Redesigning a minibinder against an Ignisphaera aggregans protein

The target is a DUF3227 domain-containing protein from Ignisphaera aggregans.

Target sequence: MSEEFYKEFIELLDNVAPGYGYFINILVSKLGKSDLCIALEIFRKLYDDSMLSMLLKIVMKRNARLYDYLSKCLSK

Starting minibinder: NDEDSEESPEIKAFRHRLLLGQIRIITKLLEETDDYALLKDLVEHSLRSMPDDDPEVRRMAEELLRRVEAAERRHGGQ

Modelled complex:
Amino acid sequence: MSEEFYKEFIELLDNVAPGYGYFINILVSKLGKSDLCIALEIFRKLYDDSMLSMLLKIVMKRNARLYDYLSKCLSK
Amino acid sequence: NDEDSEESPEIKAFRHRLLLGQIRIITKLLEETDDYALLKDLVEHSLRSMPDDDPEVRRMAEELLRRVEAAERRHGGQ
Repeated sequence: MSEEFYKEFIELLDNVAPGYGYFINILVSKLGKSDLCIALEIFRKLYDDSMLSMLLKIVMKRNARLYDYLSKCLSK
Repeated sequence: NDEDSEESPEIKAFRHRLLLGQIRIITKLLEETDDYALLKDLVEHSLRSMPDDDPEVRRMAEELLRRVEAAERRHGGQ
């Protein structure tokens, strides 16, 4: 389940910025698991709140179920 | 349909900032790790995939690739 949404997140990132999903996937893979919350946390450390807000807006518009899982990551 | 998925100014600006962040983090990793093959793969993949409408980011990525290749030469043969 979360592994499927992780792949969808990576694909969404690649769609928005070609090559970026590959980049994030490699970083997450160095941590030993394909985890949606880890990918989001990496994003949050790299960028500011306005970028996070824009990411969430894009995700909500394109894949509401993925947005729901990302929201659970943020509530931790 | 697909109207919102393409070419909005917001999406272009977001893509630009994503790619700048990617370059900045790979630059930082170059200073902190000796895994030059990985860093080269990341930069080359980005360049192969990069849209041609952002020459600033492309130029920065090309410069970063040169830096990674130089560091690789120093580590492996210098």

All structures here are computed models, and every effect on binding is a prediction drawn from them rather than a measurement.

What do S5A and L38F do to the starting design? They are predicted to leave binding about the same, so the starting design remains the parent, the best design so far and the one each round builds on. Binder position 5, in the first helix, has no lasting contact with the target as either serine or alanine. In the third helix, Phe38 rests against the target's Ile26 and Lys30, just as Leu38 does. That patch seems to accept either hydrophobic side chain, although the binder's nearby Asp41 and Leu42 stop packing against target Tyr22.

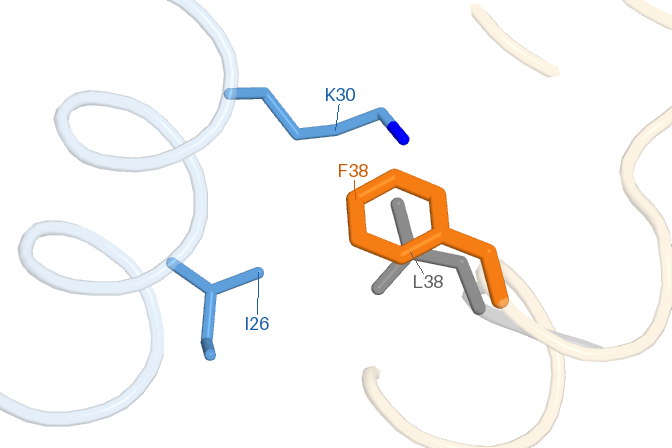
L38F beside target Ile26 and Lys30, with the old side chain in gray, the new one in orange and target residues in blue. Each close-up shows one of several predicted models, with close polar atoms joined by dashes; the text goes by what most predictions agree on, which may be fewer bonds.

How does the parent respond to R17K and H75Y? Predicted binding hardly moves, and neither substitution is kept. Arg17, in the binder's second helix, forms a salt bridge with target Asp48, hydrogen bonds to Ser50 and lies against Met51. Lysine preserves the positive charge but only the Met51 contact, and binder Glu10 also slips off target Met54. The contacts do not explain why these losses cost so little. Binder position 75, in the fourth helix, makes no steady contact before or after.

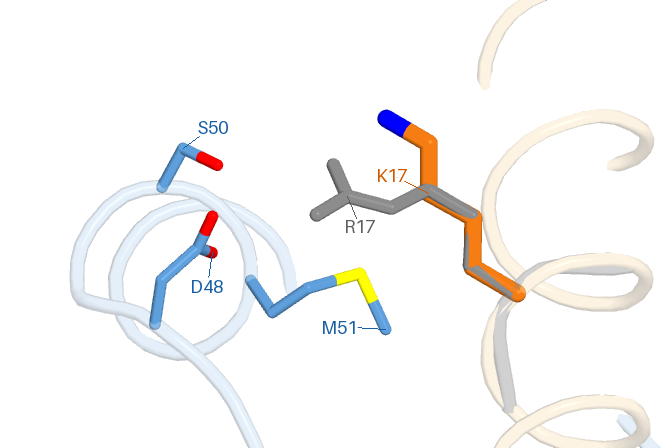
R17K with target Asp48, Ser50 and Met51.

What about L18V and I26A, both in the second helix? This variant is predicted to bind far more weakly and is discarded. The binder's Leu18 sits among target Ala17, Tyr20, Phe43, Tyr47 and Met51. The shorter valine keeps the hydrogen bond from its backbone to Tyr47 but no longer packs against that ring or Phe43. Meanwhile, trimming binder Ile26 to alanine removes its contact with target Phe23. Thinner packing at both sites, perhaps with valine's poorer fit in a helix, could explain the drop, but the blame cannot be divided.

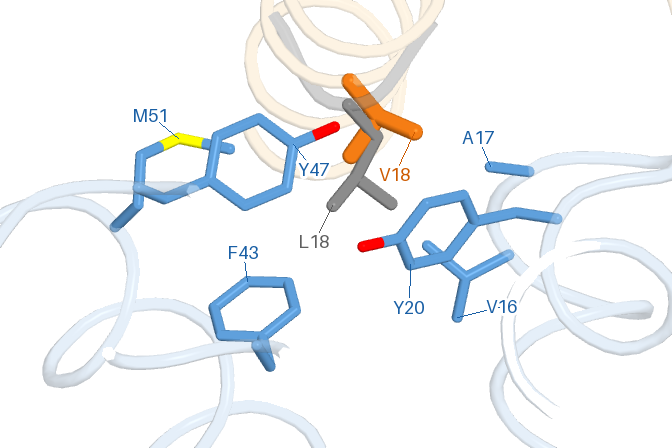
L18V among target Ala17, Tyr20, Phe43, Tyr47 and Met51.

Where do F14L, R17H and L29I take the design? Together they are expected to hurt, so the parent stands. Phe14, in the binder's second helix, spreads across a hydrophobic patch made of target Val16, Phe43, Met51, Met54, Leu55 and Ile58. Leucine fails to reach Phe43 and Ile58. Binder His17 touches target Met51 without arginine's links to Asp48 and Ser50, and binder Glu10 loses target Met54. Binder position 29 only grazes target Leu27 either way. Since similar losses at positions 17 and 10 are tolerated in the lysine variant, the smaller side chain at 14 is the likelier cause, though it is not tested alone.

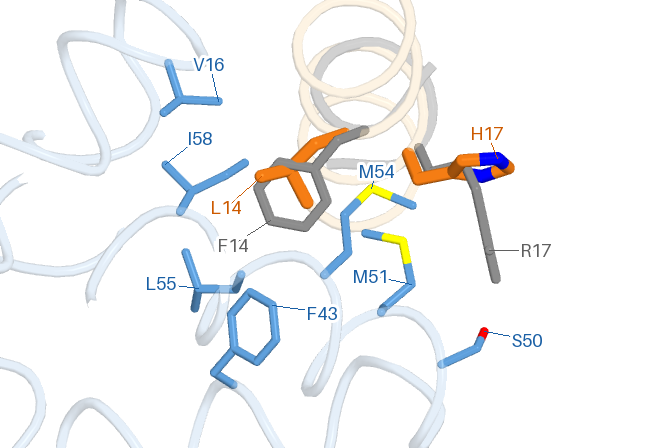
F14L and R17H with target Val16, Phe43, Ser50, Met51, Met54, Leu55 and Ile58.

What comes of combining I11V, L18S and L42P? The result is expected to be a weaker binder and is set aside. Binder Val11 still meets target Ile58, but the small, polar Ser18 retains only the packing against target Tyr20 and the backbone hydrogen bond to Tyr47. In the third helix, Pro42 keeps leucine's contacts with target Tyr22 and Phe23 while losing Ile26.

Neighboring contacts shift too. Target Tyr22 loses its hydrogen bond with binder Asp41 and its packing with His45, while the binder's Phe14, Arg15 and Ser46 gain contacts with target Leu13, Val16 and Pro18, respectively. Proline tends to distort helices, so it may contribute alongside the lost hydrophobic packing.

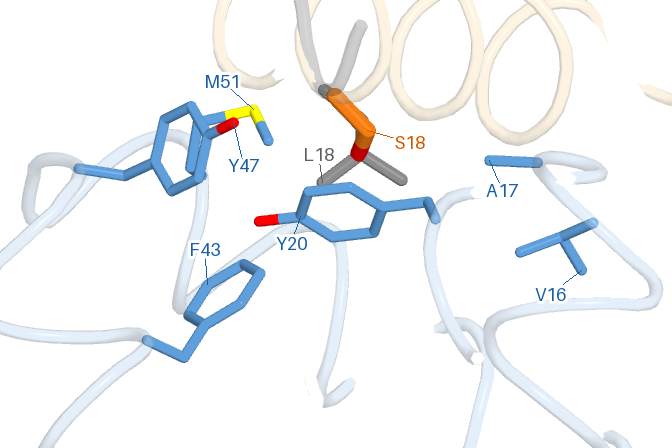
L18S with target Ala17, Tyr20, Phe43, Tyr47 and Met51.

How do F14K and G21V fare? They are predicted to weaken binding greatly, and both are dropped. The variant cannot be placed on the target with confidence, so its contacts are unknown. In the parent, Phe14 covers the hydrophobic patch around target Phe43 and Leu55, where burying a charged lysine would probably be costly. Binder Gly21 just brushes target Tyr47, and a valine there might add crowding.

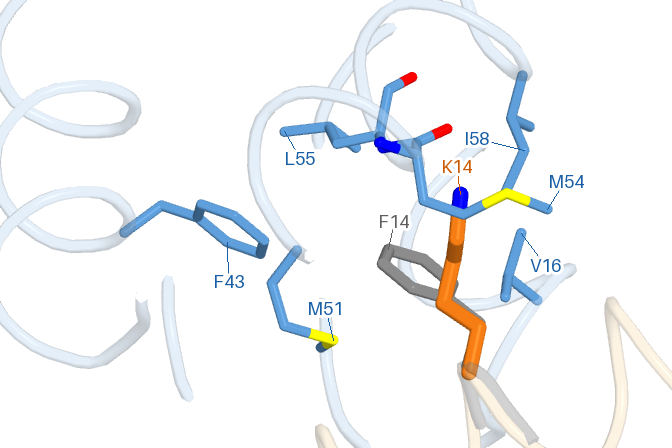
F14K, with the variant laid onto the parent's pose, near target Val16, Phe43, Met51, Met54, Leu55 and Ile58.

What does S49V do by itself? It is predicted to strengthen binding, and this design becomes the parent. Position 49, in the binder's third helix, lies against target Pro18 as either serine or valine. With no new partner to account for the gain, the likely reason is a better match to the existing one: valine offers a nonpolar surface to the proline ring where serine offers a hydroxyl.

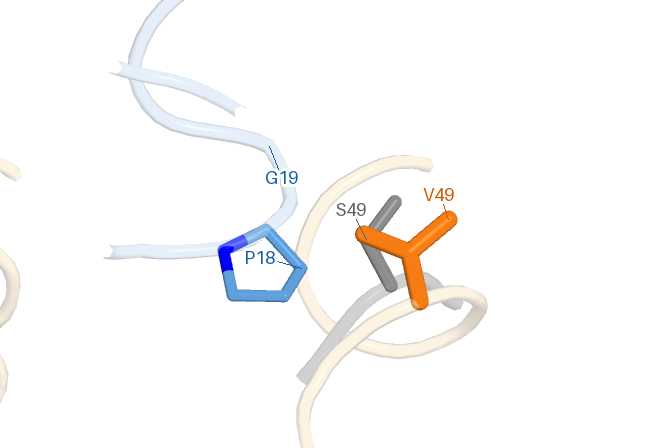
S49V next to target Pro18 and Gly19.

With Val49 in place, what follows from R15L, R17W and Q22Y? The trio is expected to hurt badly and is not carried forward. No reliable bound arrangement emerges, so only the parent offers clues. There, Arg15 hydrogen bonds to the backbone of target Val16 and touches Ala17, Arg17 pairs with target Asp48, and Gln22 lies against target Tyr20 and Phe23. Removing both arginines while adding bulky rings to the second helix may sacrifice polar contacts and disturb the fit at once.

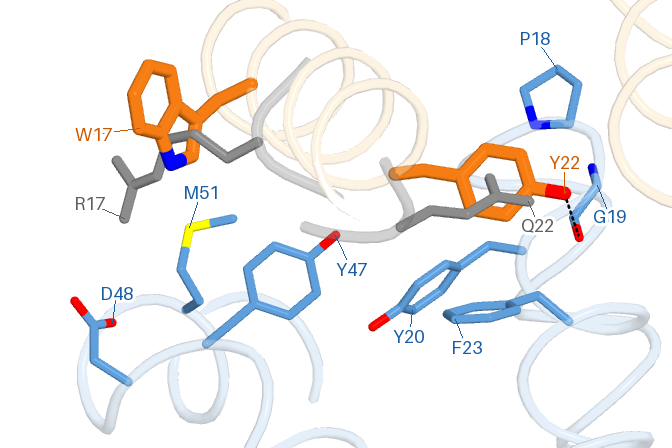
Q22Y and R17W with target Tyr20, Phe23, Tyr47, Asp48 and Met51.

And Q22M alone? It is expected to bind about as well as the parent, which stays in place. Binder Met22 meets the same target rings as glutamine, Tyr20 and Phe23. Both side chains are flexible and similar in length, which suggests that fit matters more here than polarity.

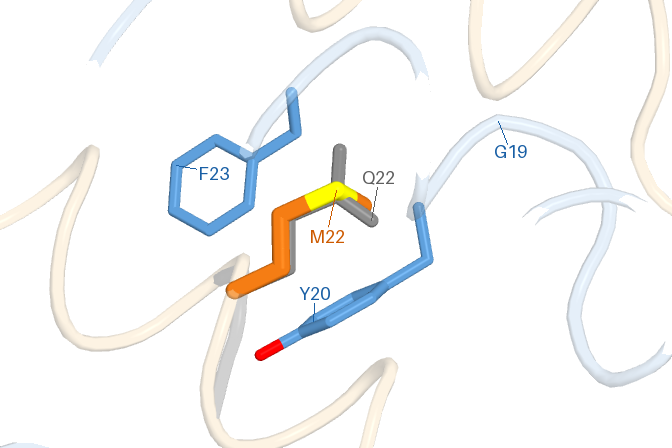
Q22M beside target Gly19, Tyr20 and Phe23.

What is the effect of I11W? This design is predicted to bind more weakly, so isoleucine stays. Both residues reach from the binder's second helix to target Ile58, and tryptophan finds no additional partner despite its size. Some added packing between binder Leu38 and target Lys30 does not make up the difference. The large ring may fit awkwardly, but the contacts show no clear cause.

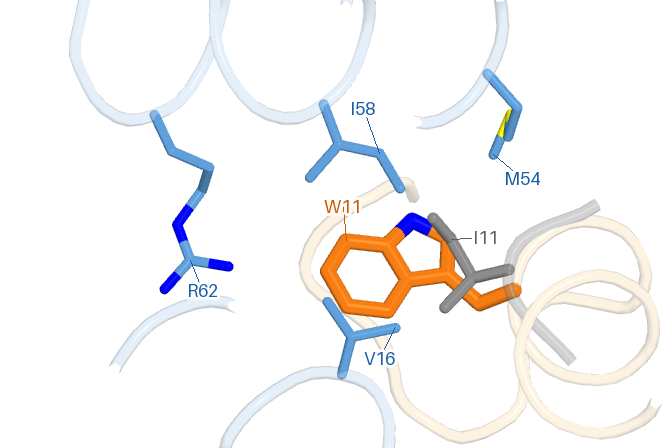
I11W with target Val16, Met54, Ile58 and Arg62.

How does D4F, in the first helix, play out? Binding is predicted to be essentially unchanged, and the parent is retained. Swapping a negative charge for an aromatic ring is a big chemical change, but neither side chain at binder position 4 settles against the target.

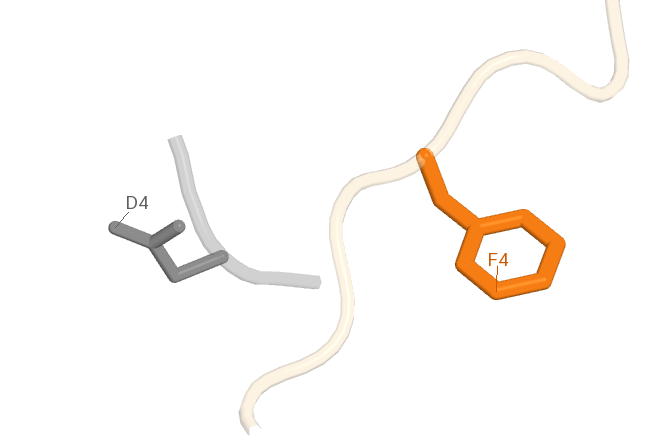
D4F, with the old binder laid onto the new pose and no target residue close enough to draw.

What happens when D4F comes with L19Y and L42I? The combination is predicted to bind more tightly, and all three substitutions enter the parent. In the binder's second helix, Tyr19 keeps leucine's contact with target Ala17 and adds a hydrogen bond to the backbone of Pro18. Binder Ile42 holds on to target Phe23 and Ile26 but gives up Tyr22, while Phe4 still has no steady partner. Tyrosine is an appealing explanation, because loops often leave backbone groups free to bond with a hydroxyl. Still, this round cannot separate its effect from that of its companions.

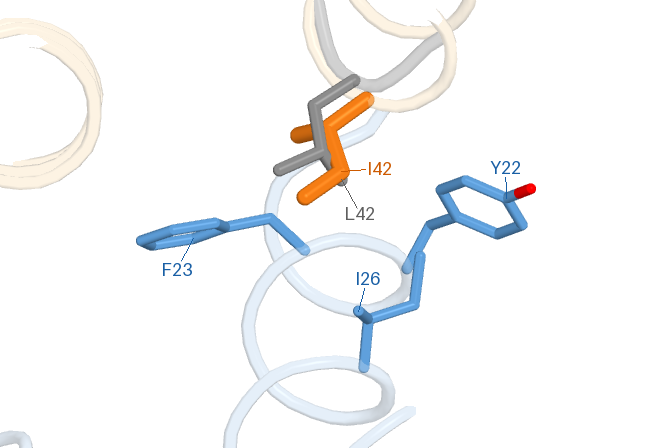
L42I with target Tyr22, Phe23 and Ile26.

What do F14W and H45Y do to this new parent? They are expected to make little difference and are left behind. Binder Trp14 covers the same hydrophobic patch as phenylalanine and adds a hydrogen bond to the backbone of target Met51. In the third helix, Tyr45 keeps histidine's contact with target Tyr22 and also reaches Gly19, while binder Leu18 loses target Ala17. There appears to be room for a larger aromatic residue at 14, but extra contacts need not mean tighter predicted binding.

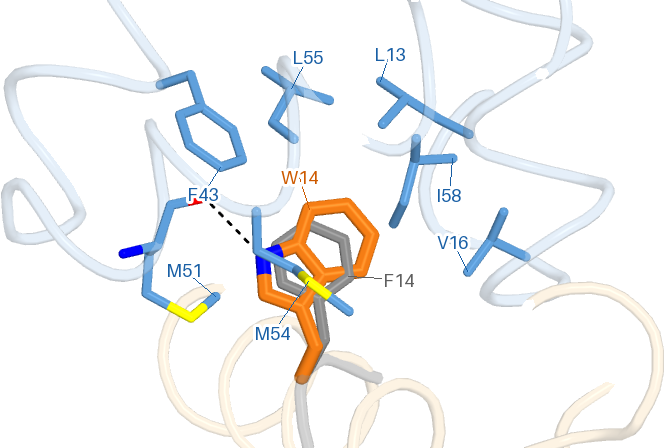
F14W among target Leu13, Val16, Phe43, Met51, Met54, Leu55 and Ile58.

How does Q22M behave alongside I25K? This pair is expected to help, and both substitutions are carried forward. Binder Met22 again rests on target Tyr20 and Phe23. A turn along the second helix, Lys25 preserves isoleucine's contacts with target Phe23 and Leu46 and extends to Leu27. Lysine's long carbon chain can lie across hydrophobic residues while its charged tip stays in water, which may be what happens here. Because Q22M alone is neutral in an earlier parent, the result points toward Lys25 or the pairing, though I25K is not tested separately.

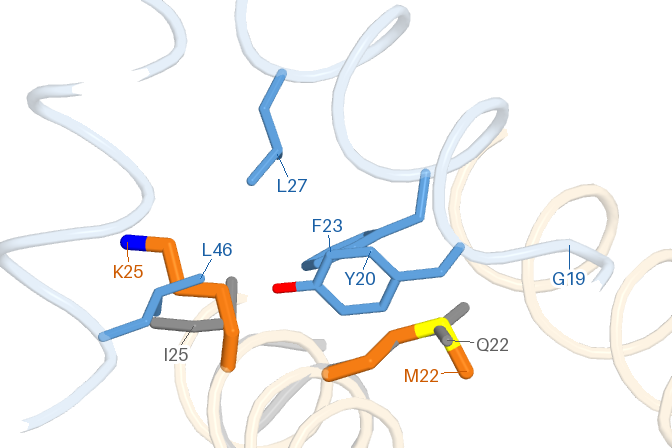
Q22M and I25K with target Tyr20, Phe23, Leu27 and Leu46.

What does the charge reversal E69K bring? Predicted binding stays about level, so the parent keeps glutamate. That is consistent with the location of position 69 in the binder's fourth helix, where neither residue makes sustained contact with the target.

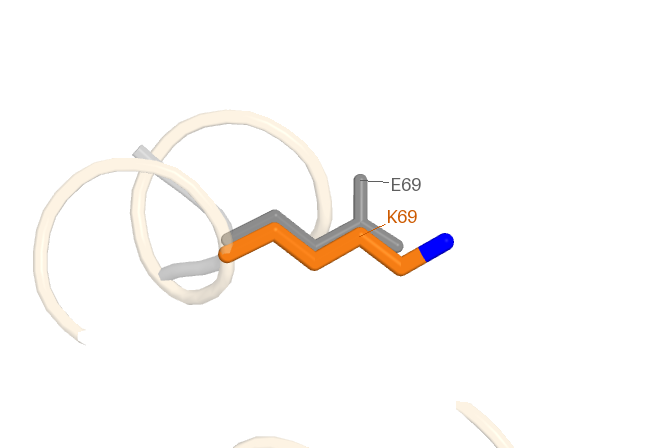
E69K, with no target residue near enough to be shown.

How do L18A, L38I and D41N compare with the parent? The variant is expected to be a comparable binder and is not adopted. Of leucine's contacts, binder Ala18 retains only target Tyr20 and the backbone hydrogen bond to Tyr47. Binder Ile38 now merely skims target Ile26 and Lys30, and Asn41 loses aspartate's hydrogen bond to target Tyr22, scarcely reaching it. Binder Lys25 also lets go of target Leu27.

New packing of binder Ile11 on target Val16 and binder Ile42 on target Tyr22 may compensate, but the contacts do not fully explain the tolerance. Lost bulk at position 18 is therefore not a sufficient account of the earlier valine and serine variants. Their accompanying substitutions, or alanine's greater preference for helices, may make the difference.

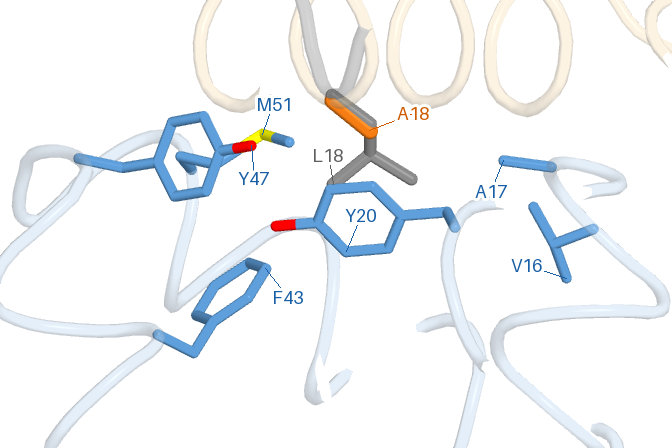
L18A with target Ala17, Tyr20, Phe43, Tyr47 and Met51.

What results from R17E, G21R and L38F? The design is expected to be a much weaker binder, and the parent is kept. Binder Glu17 still touches target Met51 but loses the links to Asp48 and Ser50. Where Gly21 only grazes the target, Arg21 lies against its Tyr47 and hydrogen bonds to the backbone of Leu46. Binder Phe38 keeps leucine's partners, and Lys25 loses target Leu27. Since lysine at 17 is tolerated without the salt bridge, repulsion between glutamate and target Asp48 is a more plausible cause than the missing bridge alone. Bulk at 21 may also contribute.

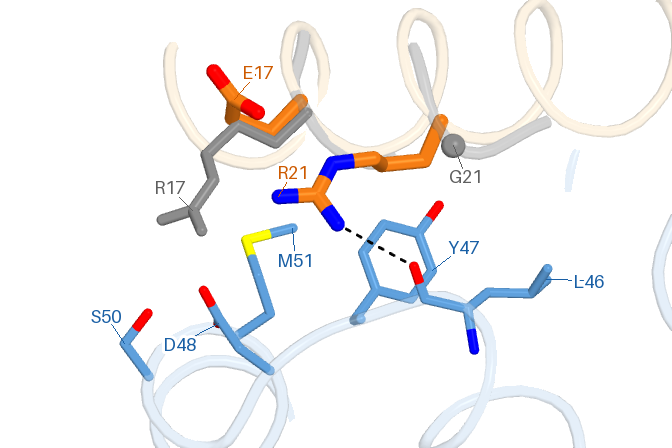
R17E and G21R with target Leu46, Tyr47, Asp48, Ser50 and Met51.

The best design overall carries D4F, L19Y, Q22M, I25K, L42I and S49V. It is predicted to bind far more tightly than the starting design, with a confidently modeled interface.

Final sequence: NDEFSEESPEIKAFRHRLYLGMIRKITKLLEETDDYALLKDIVEHSLRVMPDDDPEVRRMAEELLRRVEAAERRHGGQ

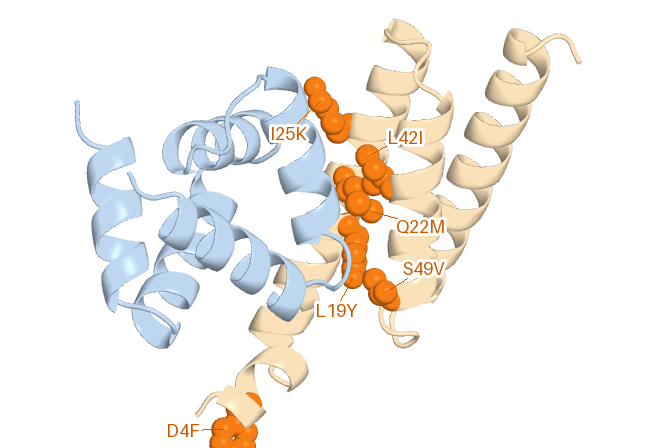
The final complex, with the target in pale blue, the binder in pale orange and side chains that differ from the start as orange spheres.

For this target, the predictions favor a mostly hydrophobic face built from the binder's second and third helices. It has an aromatic residue at 14 for the patch around target Phe43, isoleucine rather than tryptophan at 11, and valine at 49 against target Pro18. The binder's Met22, Lys25, Ile26 and Ile42 gather around target Phe23, and its Leu18 sits among target Tyr20, Phe43 and Tyr47, although alanine is tolerated there in one combination. Polar contacts complete the face: binder Arg15 and Tyr19 bond to the target's backbone, Asp35 and Asp41 meet target Lys30 and Tyr22, and a positive residue at 17 suits the area near target Asp48.

The predictions disfavor variants with lysine or leucine at 14, a negative charge at 17, larger residues in place of Gly21, alanine at 26, proline at 42, or both Arg15 and Arg17 replaced, though each of these warnings comes from substitutions made in combination.